The target was a DUF3572 domain-containing protein from Alphaproteobacteria.

Target sequence: MNKRENAETLALQALGWLLGQEELLPQFLGATGAAPGDLPTLAAEAEFLGAVLDFLLTDDSMVMGFCDAQGLRYEVPMQARLLLPGGAGPHWT

Starting antibody Fv, numbered sequentially along each chain: VH: QVQLVQSGAEVKKPGASVKVSCKASGYTFTSYNIHWVRQAPGQGLEWMGYIFINIRLAKYHQNFKDRVTMTRDTSISTAYMELSRLRSDDTAVYYCARPGDVLGSYGSLQYWGQGTTVTVSS VL: DIVMSQSPSSLSASVGDRVTITCKSSQSLYFSLLNKNILAWYQQKPGKSPKLLIYWASNRASGVPDRFSGSGSGTDFTLTISSLQPEDFATYYCQQDLEGSTFGQGTKLEIK

Co-folded model of the target and the binder:
């Protein structure tokens, strides 16, 4: 898989992890505004996968919780975010 | 406080397009989706879709999917809905609306614009 | 689409009456990962934008009087107004927010 596909796979893993986090899931849905039943179709959109990582990256404890669960280094989610649409930083905003 | 102010009434002929604007204030525009809902005279509410303001992604109801485009301009905190190939049965009041605050009401539309009347007549 | 059906289509009642309005969905609105039914109720007066009353089937929105209550689960939901006030005569809509969104056709509540 290329680097972009690896980043999409990581974002999908983060979404799956968030779906199992009872306290975080309502916060994630509130922050993105996604309809809960739309998540399967939204998960096919690289723009939405970027938003999943954006949510994760707002809080270091979420990054650490996800990375610990997946056996990942803590910088991996941020590296993946940069490879997804909107990831190049402030020129986005 | 949260406000959504929409553009003024429009009169269009069949086959034309209309673009309704929705200017947001009183909150961080990129933090919430904008939904579009219409209401034909004497009829109920009809959901058209929503746009993610921060990521330029929209989800459309299948009845509008091939005629509607939802966009936004974050520099002026404004969302847009454009409906093309207008028919007389597109005559309605068009609303923009925003979900309630983050933790309690995703998808439930707490804040509404004043509505924009679009009349399509030959 | 998830189809939302309201009953009755219209209703006449007097100030002080208890009123119930029902809403049925073509599919369960229960989202197990949140343990919530993704159903909202709105009030709309003529010439005005809708006002959110209830979200997640039973939670009152901020500023909504406690005479409004929502109940139900799965496919069957009820809005109850325990003692009608003059300002409650309006049209009421249910809405599913589980997949995209769909509104019921509305229930018009008129003064008797």
């Amino acid at each position: 898989m290329n680097k972009r596909e690896n980043a999409e796979t990581l974002a999908l893993q983060a979404l799956g992890w968030l779906l199992g986090q009872e306290e975080l899931l309502p916060q994630f849905l509130g922050a993105t505004g996604a309809a809960p039943g739309d998540l399967p179709t939204l998960a096919a959109e690289a723009e939405f996968l970027g938003a999943v990582l954006d949510f994760l990256l707002t809080d270091d404890s979420m990054v650490m919780g996800f990375c610990d669960a997946q056996g990942l280094r803590y910088e991996v989610p941020m590296q993946a975010r940069l490879l997804l649409p909107g990831g190049a930083g402030p020129h986005w905003t | 406080q949260v406000q959504l102010v929409q553009s003024g009434a429009e009169v269009k002929k069949p086959g034309a397009s209309v673009k309704v604007s929705c200017k947001a204030s009183g909150y961080t525009f990129t933090s919430y989706n904008i939904h579009w809902v219409r209401q034909a005279p004497g009829q109920g509410l009809e959901w058209m879709g929503y746009i993610f303001i921060n990521i330029r992604l929209a989800k459309y109801h299948q009845n509008f999917k091939d005629r509607v485009t939802m966009t936004r301009d974050t520099s002026i905190s404004t969302a847009y809905m454009e409906l093309s190939r207008l028919r007389s049965d597109d005559t309605a009041v068009y609303y923009c609306a925003r979900p309630g605050d983050v933790l309690g009401s995703y998808g439930s539309l707490q804040y509404w614009g004043q509505g924009t009347t679009v009349t399509v007549s030959s | 689409d998830i189809v939302m059906s309201q009953s009755p289509s219209s209703l006449s009642a007097s100030v002080g009456d208890r009123v119930t309005i029902t809403c049925k969905s073509s599919q369960s609105l229960y989202f197990s990962l949140l343990n919530k039914n993704i159903l909202a109720w709105y009030q709309q007066k003529p010439g005005k934008s809708p006002k959110l009353l209830i979200y997640w089937a039973s939670n009152r929105a901020s500023g909504v009087p406690d005479r409004f209550s929502g109940s139900g689960s799965g496919t069957d939901f009820t809005l109850t107004i325990s003692s009608l006030q003059p300002e409650d005569f309006a049209t009421y809509y249910c809405q599913q927010d589980l997949e995209g969104s769909t509104f019921g056709q509305g229930t018009k509540l008129e003064i008797k």

All structures and binding outcomes described here were predicted by computation, and none was measured in an assay.

The first variant, light-chain L98Y, increased predicted affinity and became the running best. Leucine at this CDR-L3 position had formed a backbone-to-backbone hydrogen bond with target G37. Tyrosine kept that bond and also packed against the glycine, whose lack of a side chain leaves room for a flat ring. This packing probably outweighed a new close approach between two acidic residues, light-chain E99 and target D38.

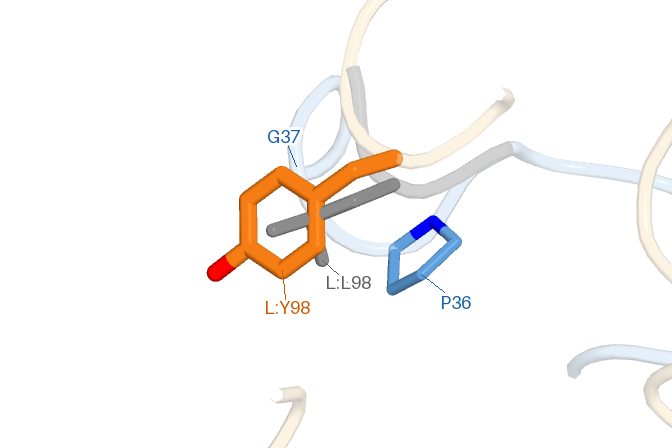
Light-chain L98Y, with the old side chain in gray, the new one in orange, and target P36 and G37 in blue. Here and below, any dashes link polar atoms that lie close in one sampled model; only those that persist from model to model count as bonds in the text.

Heavy-chain Y50M + light-chain Y98H scored far below the running best. Methionine could not replace the hydroxyl of heavy-chain Y50, a CDR-H2 residue that had hydrogen-bonded to target D38, and the tyrosine against target G37 was also gone. The complex could not be modelled reliably, so the new contacts were unknown.

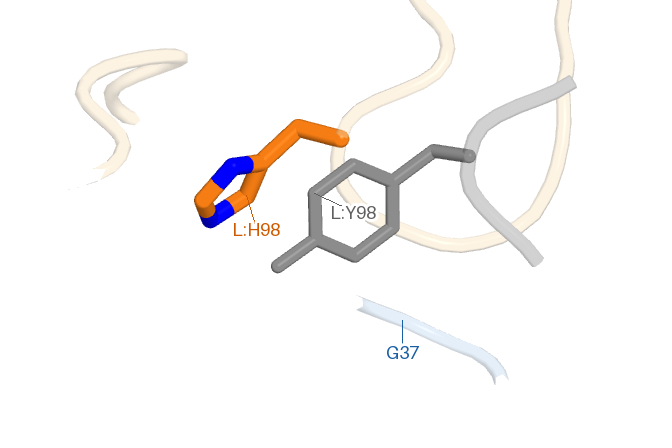
The light-chain Y98H edit of this pair, beside target G37.

Light-chain Y98H alone also came out far behind in the prediction, again without a dependable binding geometry. It was therefore sufficient for a large loss even with heavy-chain Y50 intact. The smaller, more polar ring may have covered target G37 poorly, but no contacts were available to confirm this.

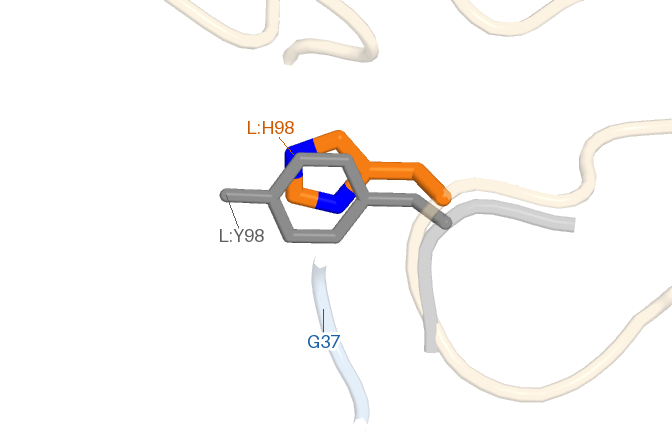
Light-chain Y98H, shown with target G37.

With heavy-chain F52I + light-chain L33F, predicted affinity decreased. In CDR-H2, F52 had rested against target T32, A34, L42 and F48, whereas isoleucine reached only L42. The hydrogen bond from heavy-chain K59 to target T41 also disappeared, although heavy-chain L103 gained contact with target P26. The new CDR-L1 phenylalanine met target L19 and L25 just as leucine had, so removal of the heavy-chain ring from its largely hydrophobic patch was the likelier cause.

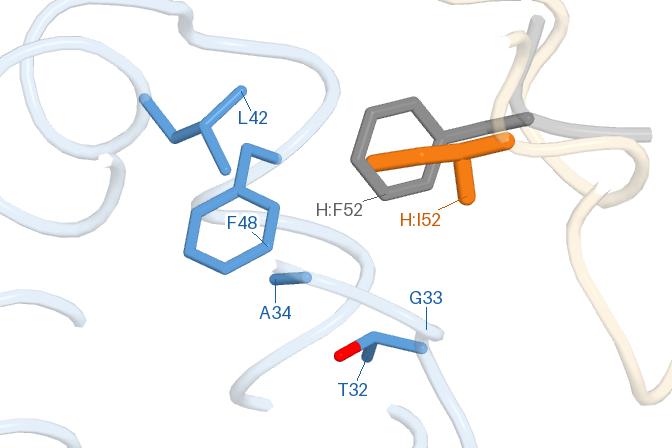
Heavy-chain F52I among target T32, G33, A34, L42 and F48.

Heavy-chain Y50F + light-chain Y98M produced a large decrease in predicted affinity. The first edit removed the hydroxyl that had bonded to target D38, and the second removed the ring lying against target G37. Either could have mattered, but the antibody's placement was too uncertain to show what replaced those contacts.

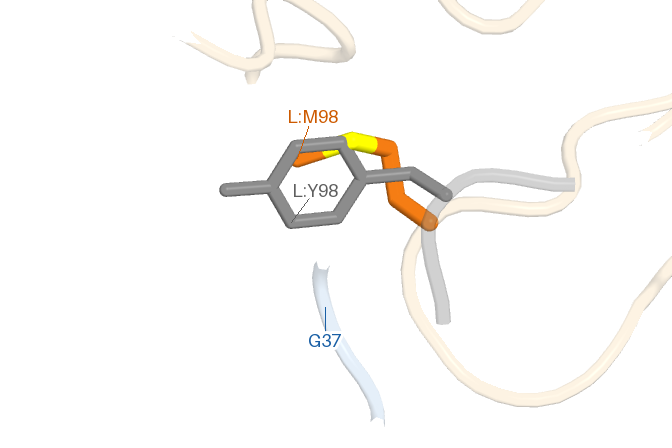
Light-chain Y98M near target G37, with the variant superimposed on the earlier design's pose.

Light-chain L34V scored about level with the running best and was not kept. Leucine in this CDR-L1 position had touched target L25, P26 and L29, and the shorter valine retained L25 and P26. Reaching L29 from here apparently contributed little.

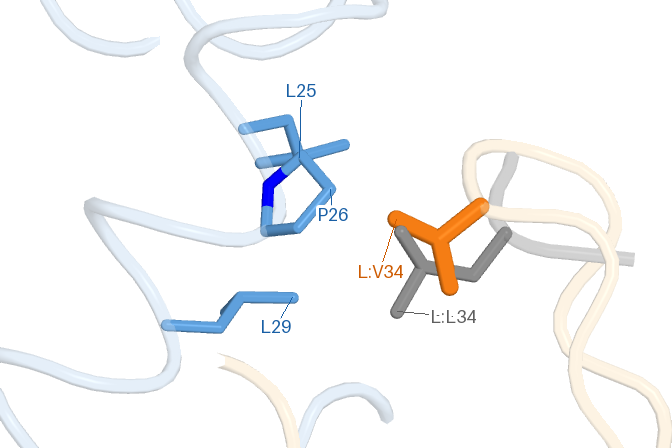
Light-chain L34V facing target L25, P26 and L29.

Heavy-chain V102P + light-chain I38Y came out ahead in the prediction, and both edits were carried forward. In CDR-H3, valine had made no persistent contact, while proline lay against target G30 and may have stiffened the loop. In CDR-L1, tyrosine took over the contact with target P36, offering the kind of aromatic face that proline rings often favor. Nearby, light-chain Y98 also gained contact with P36, heavy-chain Y106 exchanged target P36 for G30, and heavy-chain L103 left target Q27. This variant did not separate the contributions of the two edits.

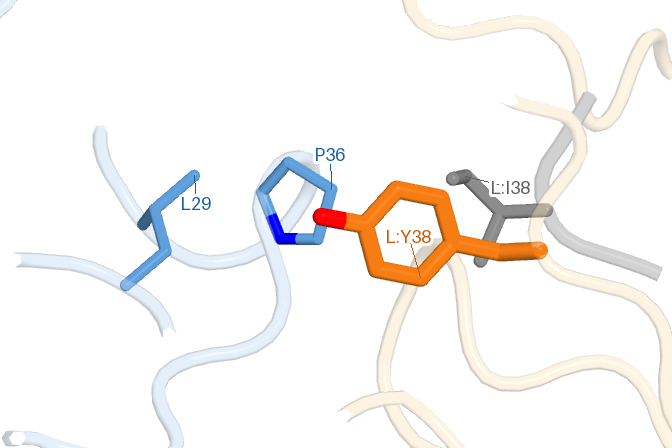
Light-chain I38Y alongside target L29 and P36.

Light-chain L33W + Y98M scored below the new running best. Tryptophan added target G20 to the existing contacts with L19 and L25. Methionine preserved the backbone bond to target G37 but gave up tyrosine's packing on P36 and G37. That loss plausibly outweighed both the added contact and the separation of light-chain E99 from target D38, though a cost from the bulky tryptophan could not be excluded.

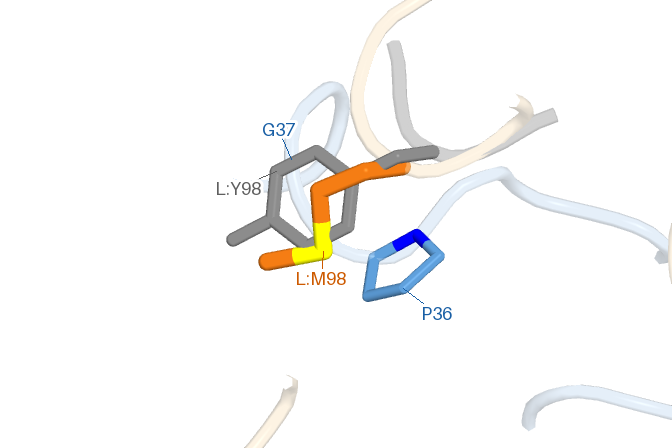
Light-chain Y98M with target P36 and G37.

The single edit light-chain Y98T decreased predicted affinity. Threonine likewise kept only the backbone bond to target G37, and light-chain E99 again lay farther from target D38. With no second edit involved, the result suggested more directly that side-chain coverage of target P36 and G37 was worth more than relief of that repulsion.

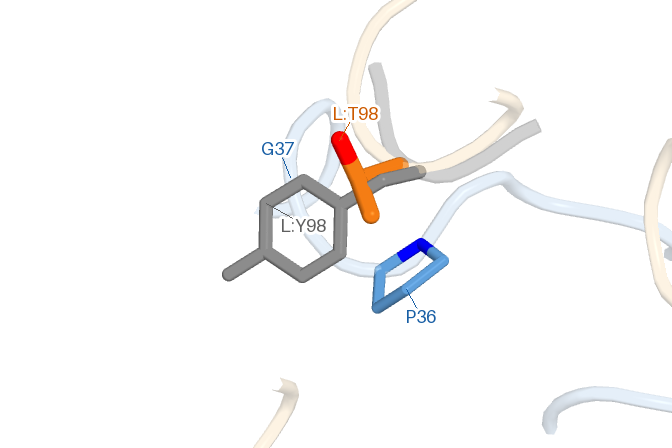
Light-chain Y98T next to target P36 and G37.

Heavy-chain L57F + light-chain D97I left predicted affinity essentially unchanged, and the running best stood. Phenylalanine in CDR-H2 kept leucine's contact with target E45 and added L42, but heavy-chain I55 lost target A51, perhaps an even trade. At light-chain position 97, isoleucine merely grazed target A35 and P36, as aspartate had.

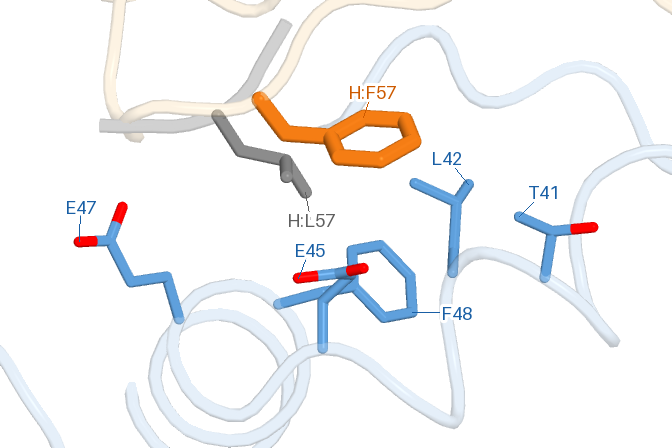
Heavy-chain L57F amid target T41, L42, E45, E47 and F48.

Light-chain Y38V came out behind in the prediction. Valine scarcely reached target P36, against which tyrosine had packed, and light-chain Y98 lost its own contact with that proline. The large ring thus seemed both to cover P36 and to help its neighbor do so.

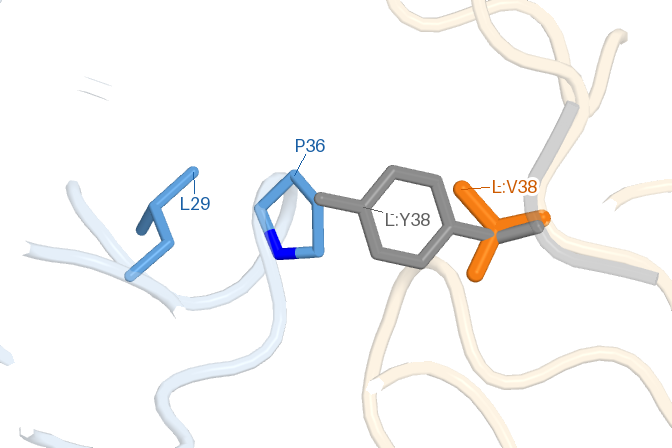
Light-chain Y38V, drawn with target L29 and P36.

For heavy-chain Y50S + light-chain L34F, predicted affinity decreased. Tyrosine had hydrogen-bonded to target D38 and the backbone of A35, but serine made no lasting contact, presumably because its hydroxyl fell short. Phenylalanine kept only target P26 from leucine's contacts with L25, P26 and L29. Heavy-chain N33 also lost its bond to the target T32 backbone, and heavy-chain F52 parted from target F48, so the cost may have been spread across several sites.

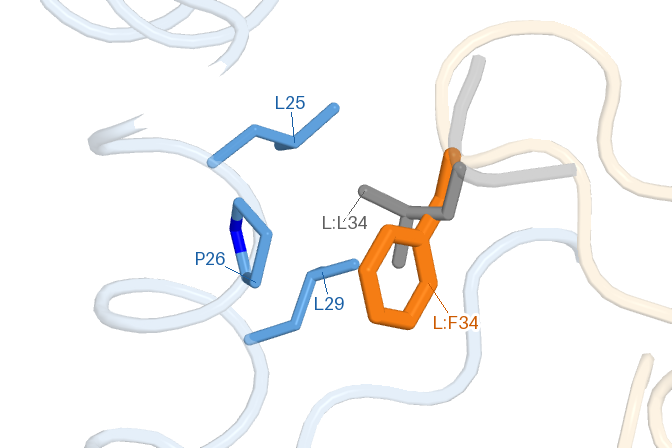
Light-chain L34F opposite target L25, P26 and L29.

Light-chain D97N scored above the running best and was retained. Both aspartate and asparagine only brushed target A35 and P36, so the contacts did not explain the gain. Removing a negative charge in the neighborhood of target D38, while keeping a polar group of similar shape, may have helped. Isoleucine had also removed the charge, with no net benefit, but it was nonpolar and came with another edit.

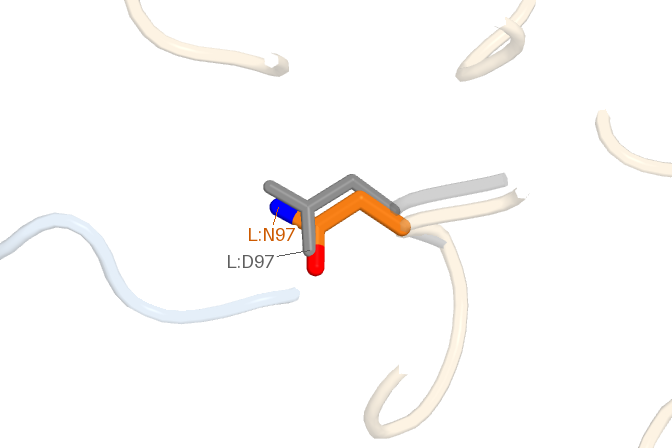
Light-chain D97N, with no target residue near enough to be drawn.

Heavy-chain I55R + light-chain Y38I fell far behind in the prediction. In CDR-H2, I55 had packed against target E47, F48 and A51. Arginine kept only A51 and formed a salt bridge with target D54, but also brought its charge close to target R81. Meanwhile, the light-chain isoleucine hardly touched target P36, light-chain Y98 lost that proline, and light-chain F31 lost target L29. The salt bridge apparently could not offset the repulsion and the reduced packing by both chains.

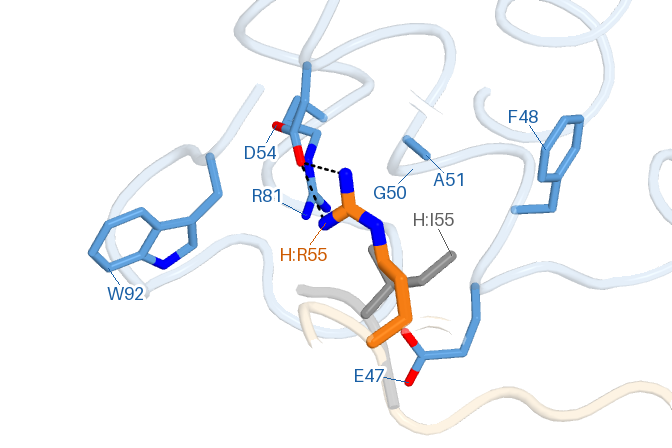
Heavy-chain I55R with target E47, F48, G50, A51, D54, R81 and W92.

Light-chain L34N was roughly even with the running best in the prediction and was not adopted. Leucine's packing on target L25, P26 and L29 gave way to glancing contacts with P26 and L29. That a small polar residue served about as well suggested, as valine had, that this position contributed little.

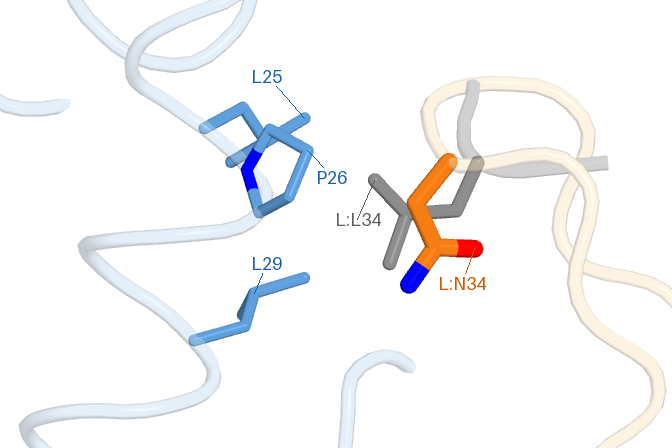
Light-chain L34N beside target L25, P26 and L29.

Light-chain L34V + Y98R increased predicted affinity, and the pair entered the running best. Valine again kept target L25 and P26 while losing L29. Arginine gave up the packing on target G37 but preserved the backbone bond and, unlike methionine or threonine, the contact with P36. Light-chain E99 also no longer sat close to target D38. A long, positive side chain may have suited these acidic surroundings while still covering the proline. Because L34V had earlier been neutral, arginine was the likelier contributor, although it was not examined alone.

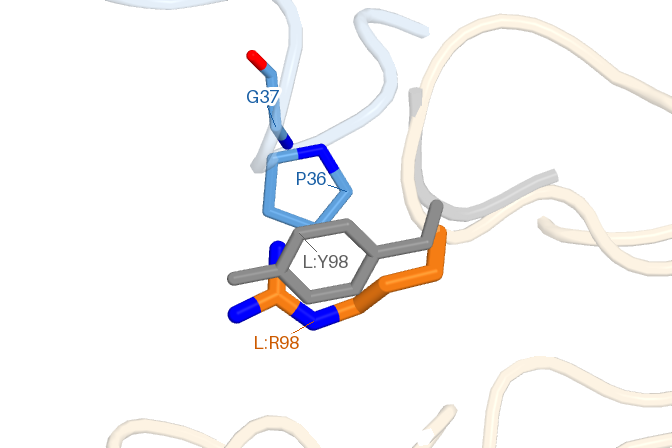
Light-chain Y98R alongside target P36 and G37.

Heavy-chain K59H + light-chain Y38S scored far below that design. Lysine in CDR-H2 had lain against target D38 and hydrogen-bonded to T41, whereas histidine directed both its packing and its hydrogen bond to D38. Serine lost tyrosine's contact with target P36, and heavy-chain Y50 lost its bond to the target A35 backbone. The result agreed with the other replacements of light-chain Y38 by smaller residues, though the histidine's share was unresolved.

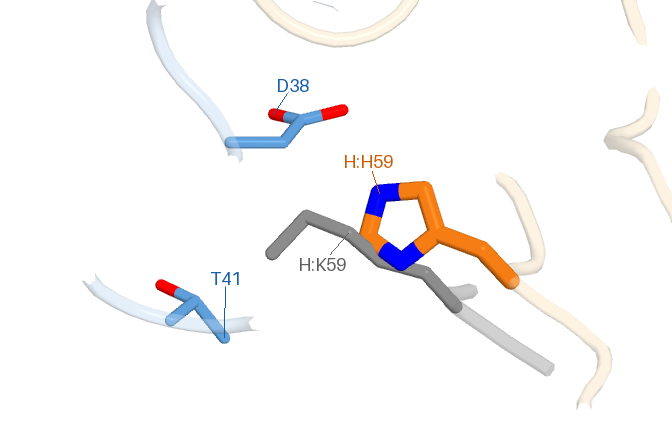
Heavy-chain K59H near target D38 and T41.

Heavy-chain Y50D + light-chain N97I came out behind in the prediction. Aspartate reproduced neither tyrosine's packing on target A34 nor its hydrogen bonds to A35 and D38, and heavy-chain N33 lost its bond to target T32. Heavy-chain K59 gained a salt bridge with target D38 and contact with L42, and heavy-chain P102 reached target A31, but these apparently did not compensate. Isoleucine, like asparagine, only skimmed target A35 and P36. The contacts pointed toward the missing tyrosine, although surrendering the previously favorable asparagine may also have counted.

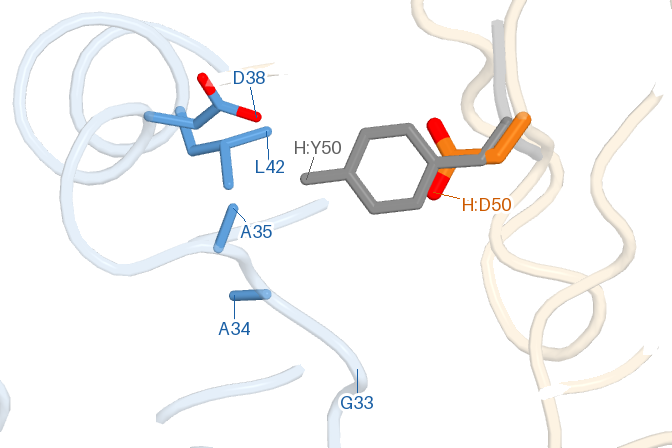
Heavy-chain Y50D among target G33, A34, A35, D38 and L42.

The best design overall carried heavy-chain V102P and light-chain L34V + I38Y + D97N + L98R relative to the start. It scored far above the starting antibody, and its interface was predicted with confidence.

Final sequence: VH: QVQLVQSGAEVKKPGASVKVSCKASGYTFTSYNIHWVRQAPGQGLEWMGYIFINIRLAKYHQNFKDRVTMTRDTSISTAYMELSRLRSDDTAVYYCARPGDPLGSYGSLQYWGQGTTVTVSS VL: DIVMSQSPSSLSASVGDRVTITCKSSQSLYFSLVNKNYLAWYQQKPGKSPKLLIYWASNRASGVPDRFSGSGSGTDFTLTISSLQPEDFATYYCQQNREGSTFGQGTKLEIK

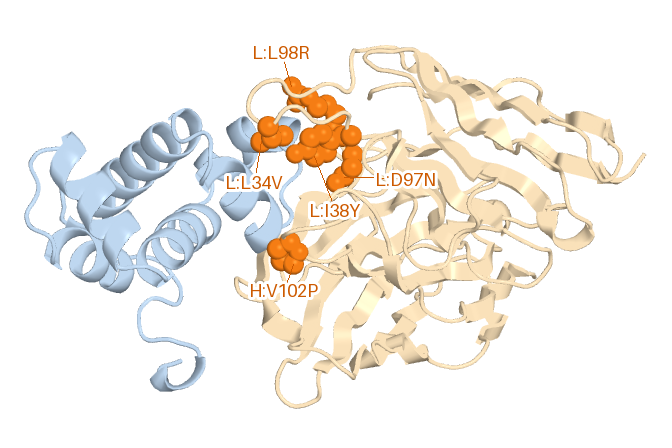
The whole final complex, with the target in pale blue, the antibody in pale orange, and side chains that differ from the start as orange spheres.

Taken together, the predictions favored a binder that enclosed target P36 and G37 with large side chains and hydrogen-bonded along the stretch from T32 to D38. On the light chain, this meant tyrosine at position 38 and arginine or tyrosine at 98, supported by backbone bonds from positions 98 and 100 to target G37 and D38. Asparagine was preferred to aspartate at light-chain position 97, while position 34 accepted leucine, valine or asparagine about equally.

On the heavy chain, the favored designs kept Y50, whose hydroxyl reached target A35 and D38, and N33, which bonded to the target backbone at T32 and G33. They also kept aromatic F52 and aliphatic I55 around target F48, and K59 beside target D38 and T41, and they placed P102 against target G30. These preferences were less certain, since heavy-chain edits always came with a light-chain edit and N33 was never varied.

The predictions disfavored smaller residues at light-chain position 38, and histidine, threonine and probably methionine at light-chain position 98. They also went against variants that replaced heavy-chain Y50, removed the ring of F52 or put arginine in place of I55. New contacts elsewhere, even salt bridges, did not make up for losing the central packing and hydrogen bonds.